Side chains at the interface of a nanobody and an Imm1 family immunity protein

The target is an Imm1 family immunity protein from Pseudonocardiaceae: MSISGSVPISGHEQGGQSLTLDTVADVDQLVALLSEPTTHTATLETSRAAIDAHVQDGRGYLLYSGDEVFGYSIGDETSPAVESEVGFPAGAGLPIEQFRKALVEFVATEGRLPTSVPWRDAADLPAQP

The starting nanobody, numbered sequentially rather than by an antibody scheme, is: QVQLVESGGGSVQAGGSLRLSCAASGYTSSIKFMGWFRQAPGKEREGVAALRTSVGATYYADSVKGRFTVSLDNAKNTVYLQMNSLKPEDTALYYCAANDGSGFFDSGRLKWNYWGQGTQVTVSA

This is the structural model for those sequences.
């Protein structure tokens, strides 16, 4: 099954670009789009999971939302926070190749949590004592 | 701008069930996450459950897993919290909250932009 994606783009007549992602080449196209300075946070969705993907200053940022897991990527500790429409905490920025591999895995598994990057809990739901 | 109104709170004996509702109005199409929080007297507010609205993915605090279920009725713009097997420690003021995708704190947590006024749940032994 292909995965639907949307990429917001400043100045675009339709507000952005829709993609259907099925192959590694589709992911490569997405990464190239996200690397342009006018792009914002993309969202890829399956029937049961979403991943939000953003590129800023040569780093890739991810937020995964699936059953039982809401997680931000853990990347370079010096990577700045991204305060876009989705937003990402400081330290979440990955090297672009690692970001790309995670997206390939998300597409190939039809929405499972990528295992090629480390994740931190995003939900702020404390464990019970 | 989004408005959230909770209802369905009340008093119940331990082992009982309640269903909370949170009706959303206004710019509801902007909402990406909805969640439930609770605060017992003298304690800090804590998250209970969250839902990614576009795909229905859910997340639960460990203390409520298997007992509480969060769900969304898109036609009514209403999120529910089904609470089963209630315990006295579930007694709290329960709040509905929403995230519209704007801003994240450096703590790595979702920013909850909108909050309801809360509905009281009291569970007696």
């Amino acid at each position: 099954m292909s995965i639907s994606g949307s990429v917001p783009i400043s100045g675009h007549e339709q507000g952005g670009q829709s993609l259907t992602l099925d192959t590694v080449a589709d992911v490569d196209q997405l990464v190239a789009l996200l690397s342009e300075p006018t792009t914002h946070t993309a969202t890829l969705e399956t029937s049961r999971a979403a991943i939000d993907a953003h590129v800023q200053d040569g780093r890739g940022y991810l937020l995964y939302s699936g059953d039982e897991v809401f997680g931000y990527s853990i990347g370079d500790e010096t990577s700045p926070a991204v305060e876009s429409e989705v937003g990402f905490p400081a330290g979440a920025g990955l090297p672009i190749e690692q970001f790309r591999k995670a997206l390939v895995e998300f597409v190939a598994t039809e929405g499972r949590l990528p295992t090629s990057v480390p994740w931190r809990d995003a939900a702020d739901l404390p464990a019970q004592p | 701008q989004v408005q959230l109104v909770e209802s369905g709170g009340g008093s119940v004996q331990a082992g009982g069930s309640l269903r909370l509702s949170c009706a959303a109005s206004g710019y509801t199409s902007s909402i990406k996450f909805m969640g439930w929080f609770r605060q017992a007297p003298g304690k800090e507010r804590e998250g209970v459950a969250a839902l990614r609205t576009s795909v229905g993915a859910t997340y639960y605090a460990d203390s409520v897993k298997g007992r509480f279920t969060v769900s969304l009725d898109n036609a009514k713009n209403t999120v529910y919290l089904q609470m089963n097997s209630l315990k006295p420690e579930d007694t709290a003021l329960y709040y509905c909250a929403a995230n519209d995708g704007s801003g994240f704190f450096d703590s790595g947590r979702l920013k909850w932009n909108y909050w309801g006024q809360g509905t009281q749940v009291t569970v007696s032994a």

All structures and binding changes here are computed predictions, not measurements.

Round 1 makes L51A/S54R/F104Y in the starting design, our first template. As long as these substitutions are included, the binder is predicted to underperform the template. In CDR2, Ala51 gives up a faint contact with target Phe70, and Arg54 turns a hydrogen bond with target Glu45 into a salt bridge. In CDR3, Tyr104 leaves target Val86 and reaches Ala81 and Pro89. Meanwhile, binder Thr58 and Tyr59 lose their hydrogen bonds to target Asp67, Glu68 and Asp121, which may outweigh the new charge pair.

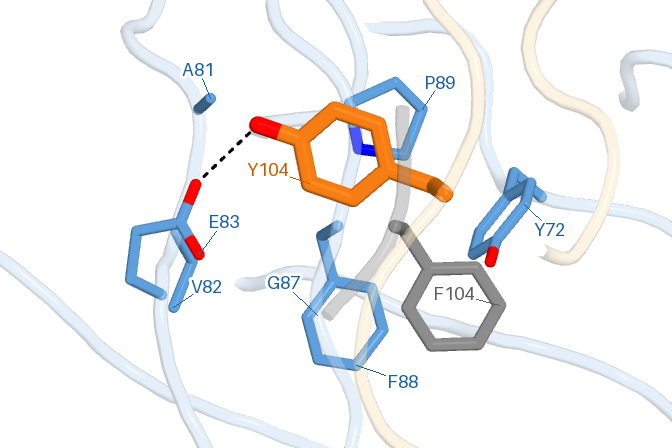
F104Y near target Ala81, Phe88 and Pro89, with the old side chain gray, the new one orange and target residues blue. These views use one predicted model apiece and draw its polar contacts as dashes; the discussion ignores those that don't recur across predictions.

Round 2 tries S54D/D106E. In the model, this variant seems to bind far less strongly than the template. It has no reliable pose, so we reason from the old contacts. Binder Ser54 hydrogen-bonds to target Glu45, which would probably repel an aspartate. Asp106 in CDR3 has no lasting target contact, though its substitution may also contribute.

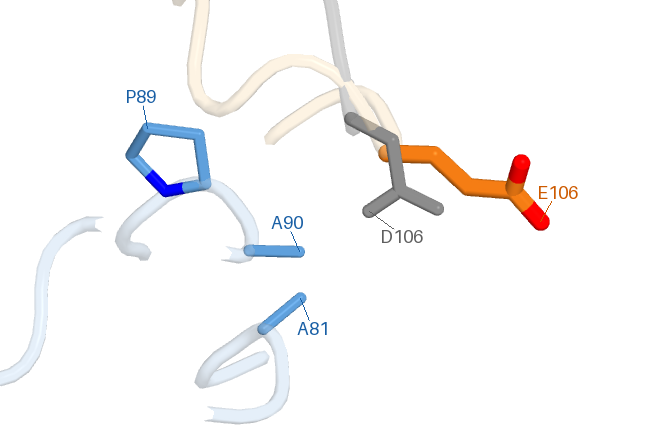
D106E laid onto the template's pose, near target Ala81, Pro89 and Ala90.

Round 3 alters CDR3 with G101Q/D106M. Given this pair, the variant is expected to fall far short of the template in binding, and its placement is uncertain. Binder Gly101 skims the target from Ser84 to Gly87. A glutamine could crowd that loop or restrict a backbone shape that glycine allows, but its effect cannot be separated from that of Met106.

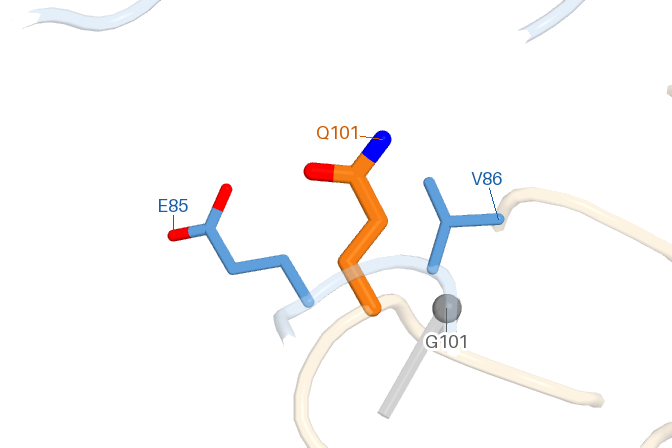
G101Q laid onto the template's pose, beside target Glu85 and Val86.

Round 4 introduces K32F/R52V. Carrying both, the binder forms a much weaker predicted interaction than the template does, with no dependable pose. Lys32 in CDR1 only grazes target Thr43 and Val86. Arg52 in CDR2, however, makes a salt bridge with target Asp52 and a hydrogen bond to Ser65. Valine can supply neither, which makes it the likelier cause.

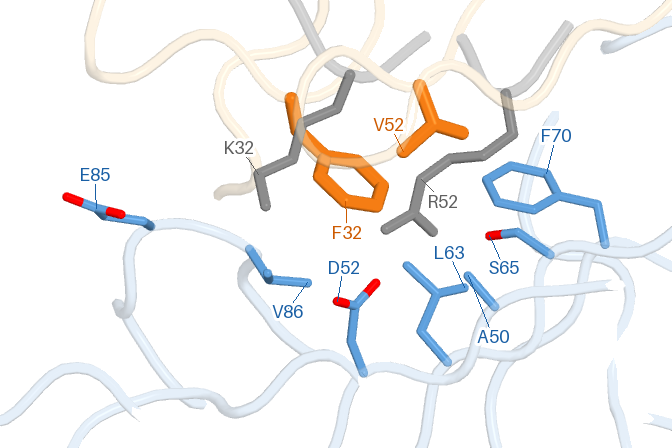
R52V/K32F with target Asp52, Ser65, Glu85 and Val86.

Round 5 tests K32I/F104L. With these included, the binder is predicted to outbind the template, and it becomes the new template. Ile32 rests against target Val86, a nonpolar partner that plausibly suits it better than lysine. Leu104 meets target Glu83, whereas phenylalanine lay along Val86, Gly87 and Phe88. Binder Phe105 now settles against target Phe88 and Pro89, and binder Thr58 adds a hydrogen bond to target Asp67. Either substitution could be responsible for the gain.

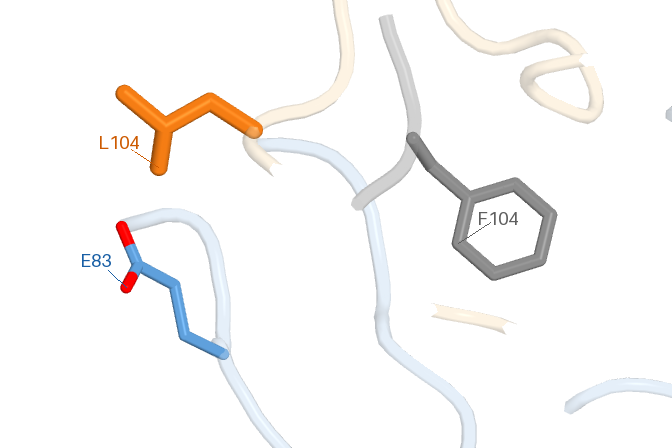
F104L beside target Glu83, with the old binder laid onto the new pose.

Round 6 makes G101S/W112Y in CDR3. The prediction suggests that this variant binds less strongly than the template. Ser101 gains firmer contact with target Glu85, and Tyr112 brushes target Leu125, where tryptophan had no steady partner. But binder Ile32 comes off target Val86, and binder Thr58 loses its hydrogen bonds to target Asp67. The new contacts appear not to repay those losses.

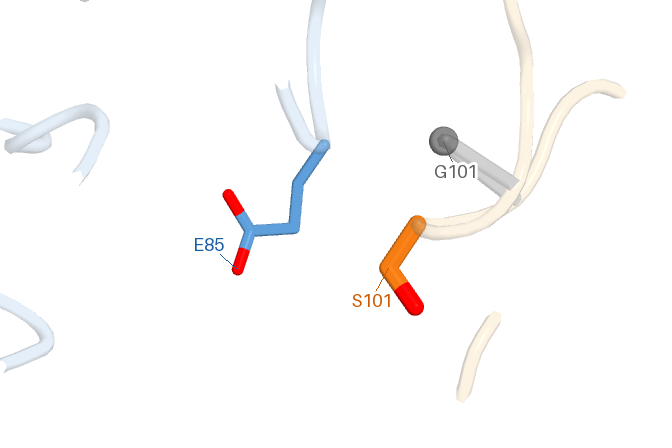
G101S beside target Glu85, with the old binder laid onto the new pose.

Round 7 tries F33I/G101E. Given these substitutions, binding is expected to fall well below the template's, and no trustworthy pose emerges. Phe33 in CDR1 covers target Leu63, Ser65 and Phe70, a patch that the smaller isoleucine may fill poorly. Glu101 would also bring a negative charge close to target Glu85.

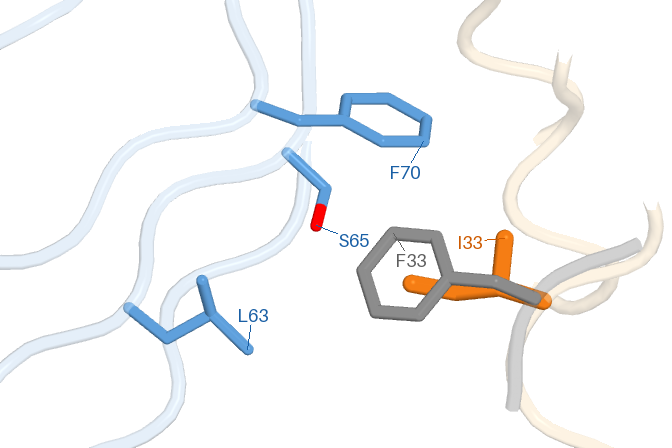
F33I with target Leu63, Ser65 and Phe70.

Round 8 combines R52N/T58Q/F105Y. Carrying all three, the binder has a far weaker modelled interaction than the template and cannot be placed reliably. Asn52 lacks the charge to pair with target Asp52. Gln58 might disturb the hydrogen bonds that threonine makes with target Asp67 and Glu68, while Tyr105 adds a hydroxyl to a ring that lay against target Gly87, Phe88 and Pro89.

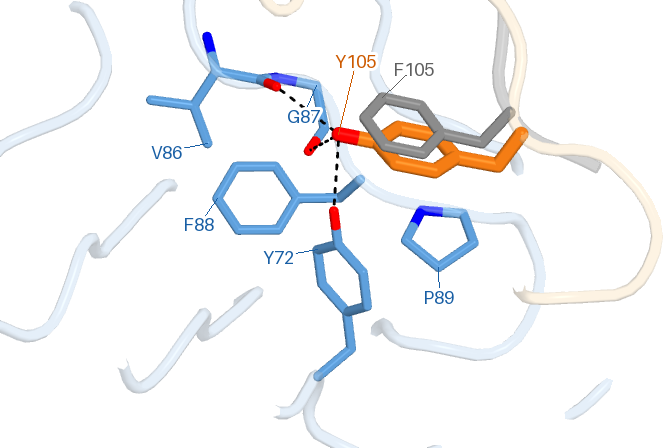
F105Y with target Tyr72, Gly87, Phe88 and Pro89.

Round 9 tests G101L/F105Y. As long as this pair is present, the binder is predicted to trail the template by a wide margin. Tyr105 keeps the same partners as phenylalanine. Leu101 presses on target Val86, but binder Ile32 loses that residue, and binder Phe33 and Val55 lose target Leu63 and Ala50, respectively. Bulk at position 101 may be pushing other loops out of place.

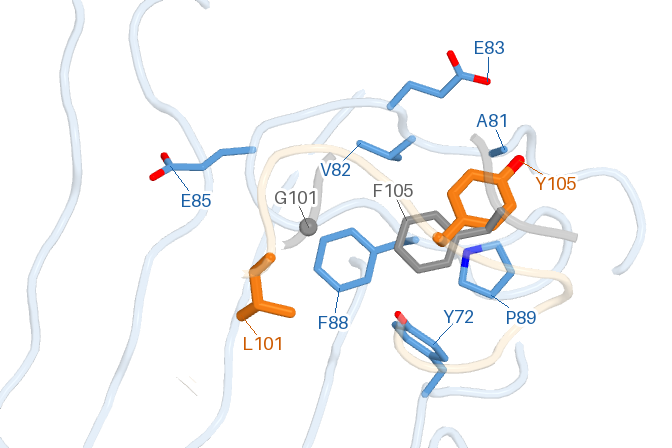
F105Y/G101L with target Tyr72, Glu85, Phe88 and Pro89.

Round 10 introduces F105S/L110M in CDR3. By the computed result, this variant seems to bind about as strongly as the template, which stays unchanged. Ser105 abandons the ring's contacts with target Gly87, Phe88 and Pro89 and only brushes Gln128. Met110 keeps leucine's backbone hydrogen bond with target Ala122 and also reaches Phe70. Either the ring is dispensable, or the methionine may make up for it.

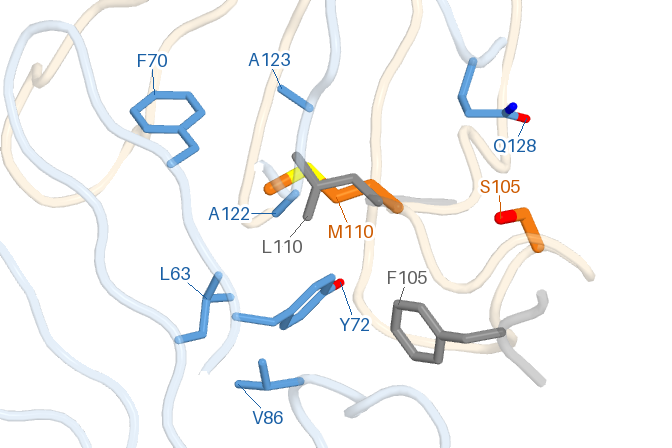
L110M/F105S with target Phe70, Ala122 and Gln128.

Round 11 makes F33D/A57T. Given these changes, the variant is expected to bind far more weakly than the template, and its pose is unresolved. Asp33 would put a charge against the nonpolar target residues Leu63 and Phe70, probably at a high cost in lost hydration. Ala57 in CDR2 sits against target Gly66, where a branched threonine may not fit.

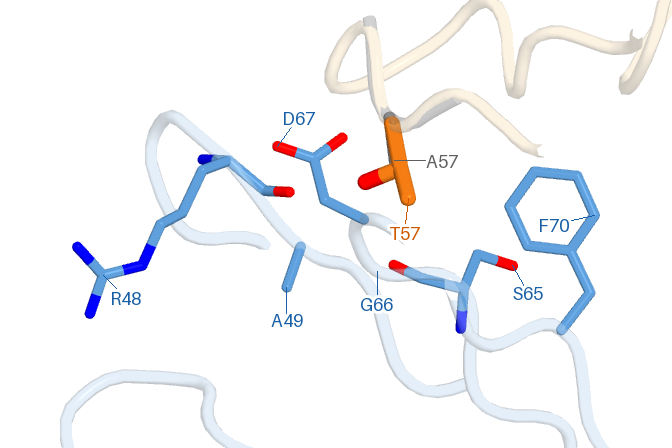
A57T laid onto the template's pose, near target Ser65, Gly66 and Asp67.

Round 12 tries A50E/R52I in CDR2. Carrying this pair, the binder makes a much weaker predicted interaction than the template, again without a credible pose. Binder Ala50 touches target Phe70, an unpromising neighbour for glutamate. Ile52 cannot form the salt bridge to target Asp52, a loss shared with the valine and asparagine variants.

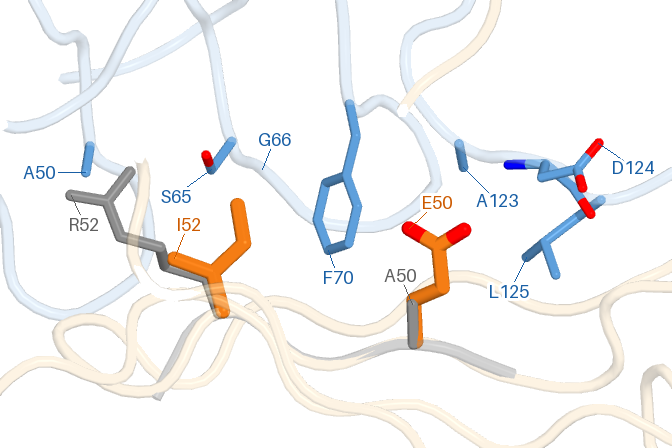
R52I/A50E laid onto the template's pose, near target Ser65, Gly66 and Phe70.

Round 13 tests F33Y/Y59N. With both included, the binder is predicted to outbind the template and takes its place. Tyr33 keeps an aromatic ring on target Leu63 and Phe70 and adds a hydrogen bond to Ser65. In CDR2, Asn59 gives up tyrosine's contact with target Ala123 and hydrogen bond to Asp121, but retains Glu68 and Phe70 and picks up Leu125. Binder framework residue Asp62 gains a backbone hydrogen bond with target Pro126. Keeping the ring while adding a polar contact plausibly helps, though neither substitution is tested alone.

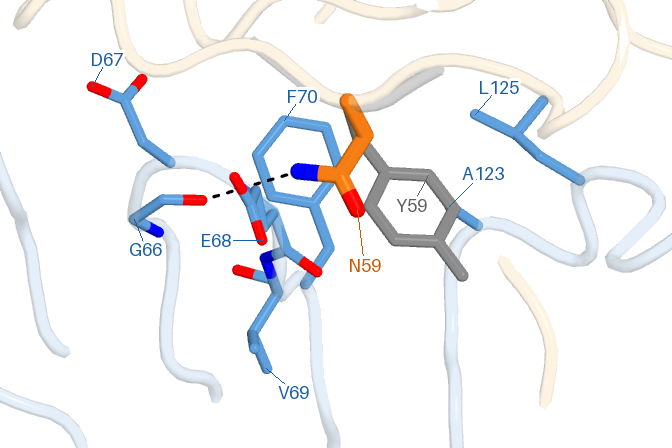
Y59N with target Glu68, Phe70, Ala123 and Leu125.

Round 14 alters CDR3 with F105R/D106S/S107D. In the model, this variant seems to bind more strongly than the template, so all three substitutions carry forward. Phe105, which by now rests on target Tyr72, becomes an arginine that forms a salt bridge with target Asp124. Ser106, like the aspartate before it, has no stable partner. Asp107 turns a glancing contact with target Arg120 into a backbone hydrogen bond, although it lies near the like-charged Asp124. Binder Arg109 adds a salt bridge to target Asp121, and binder Leu104 gains target Gly87 and Phe88. Better charge pairing with this acidic stretch is a reasonable explanation.

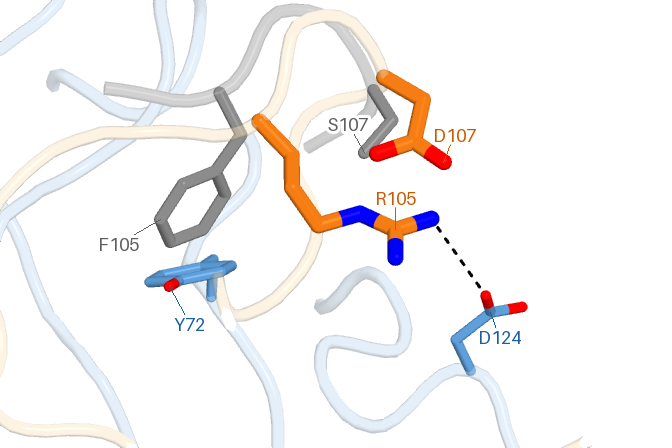
F105R/S107D with target Tyr72 and Asp124.

Round 15 combines V55I/N59Y/L110M. Given this set, the variant is expected to fall far short of the template in binding. In CDR2, Ile55 keeps target Glu45, Ala49 and Ala50 but loses Arg48. Tyr59 recovers its hydrogen bond to target Asp121, and Met110 holds target Ala122 as leucine did. Binder Arg109 loses its salt bridge to Asp121 and its contact with Ala122, which may matter, but the contacts do not fully explain so large a drop.

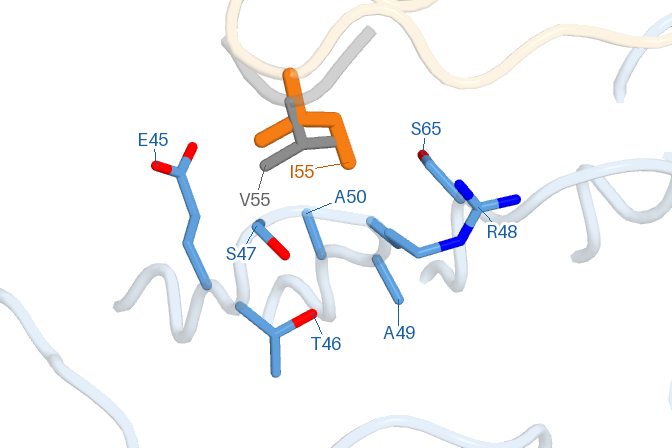
V55I with target Glu45, Arg48, Ala49 and Ala50.

The best design overall comes from round 14. It carries K32I/F33Y/Y59N/F104L/F105R/D106S/S107D and is predicted to bind far more strongly than the starting nanobody.

Its sequence is: QVQLVESGGGSVQAGGSLRLSCAASGYTSSIIYMGWFRQAPGKEREGVAALRTSVGATNYADSVKGRFTVSLDNAKNTVYLQMNSLKPEDTALYYCAANDGSGLRSDGRLKWNYWGQGTQVTVSA

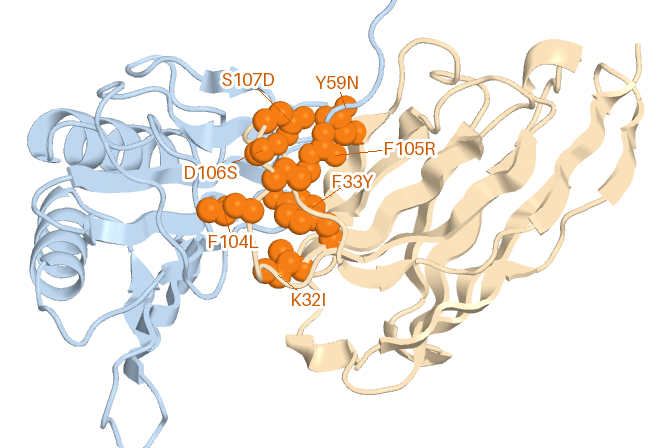
The final complex, with the target pale blue, the binder pale orange and side chains that differ from the start as orange spheres.

Against this target, the predictions favor an aromatic ring at binder position 33, over target Leu63 and Phe70, with tyrosine also bonding to Ser65. In CDR2 they favor Arg52 opposite target Asp52, a neutral Ser54 beside target Glu45, compact side chains at 50, 55 and 57, and Thr58 hydrogen-bonded to target Asp67 and Glu68. Asn59 is favored in the company of Tyr33, as are the aliphatic Ile32 and Leu104 together along the target loop from Glu83 to Phe88. In CDR3, Arg105 and Arg109 supply positive charge for the target's acidic stretch at Asp121 and Asp124, while the backbone of Leu110 pairs with target Ala122.

The predictions disfavor variants that replace binder Arg52 or Gly101, remove the ring at 33, or put a charge at 50 or 54. Because every substitution was tried alongside others, these preferences are inferences from combinations. They also suggest weighing each new contact against what is lost elsewhere, particularly around binder Ile32, Thr58 and Arg109.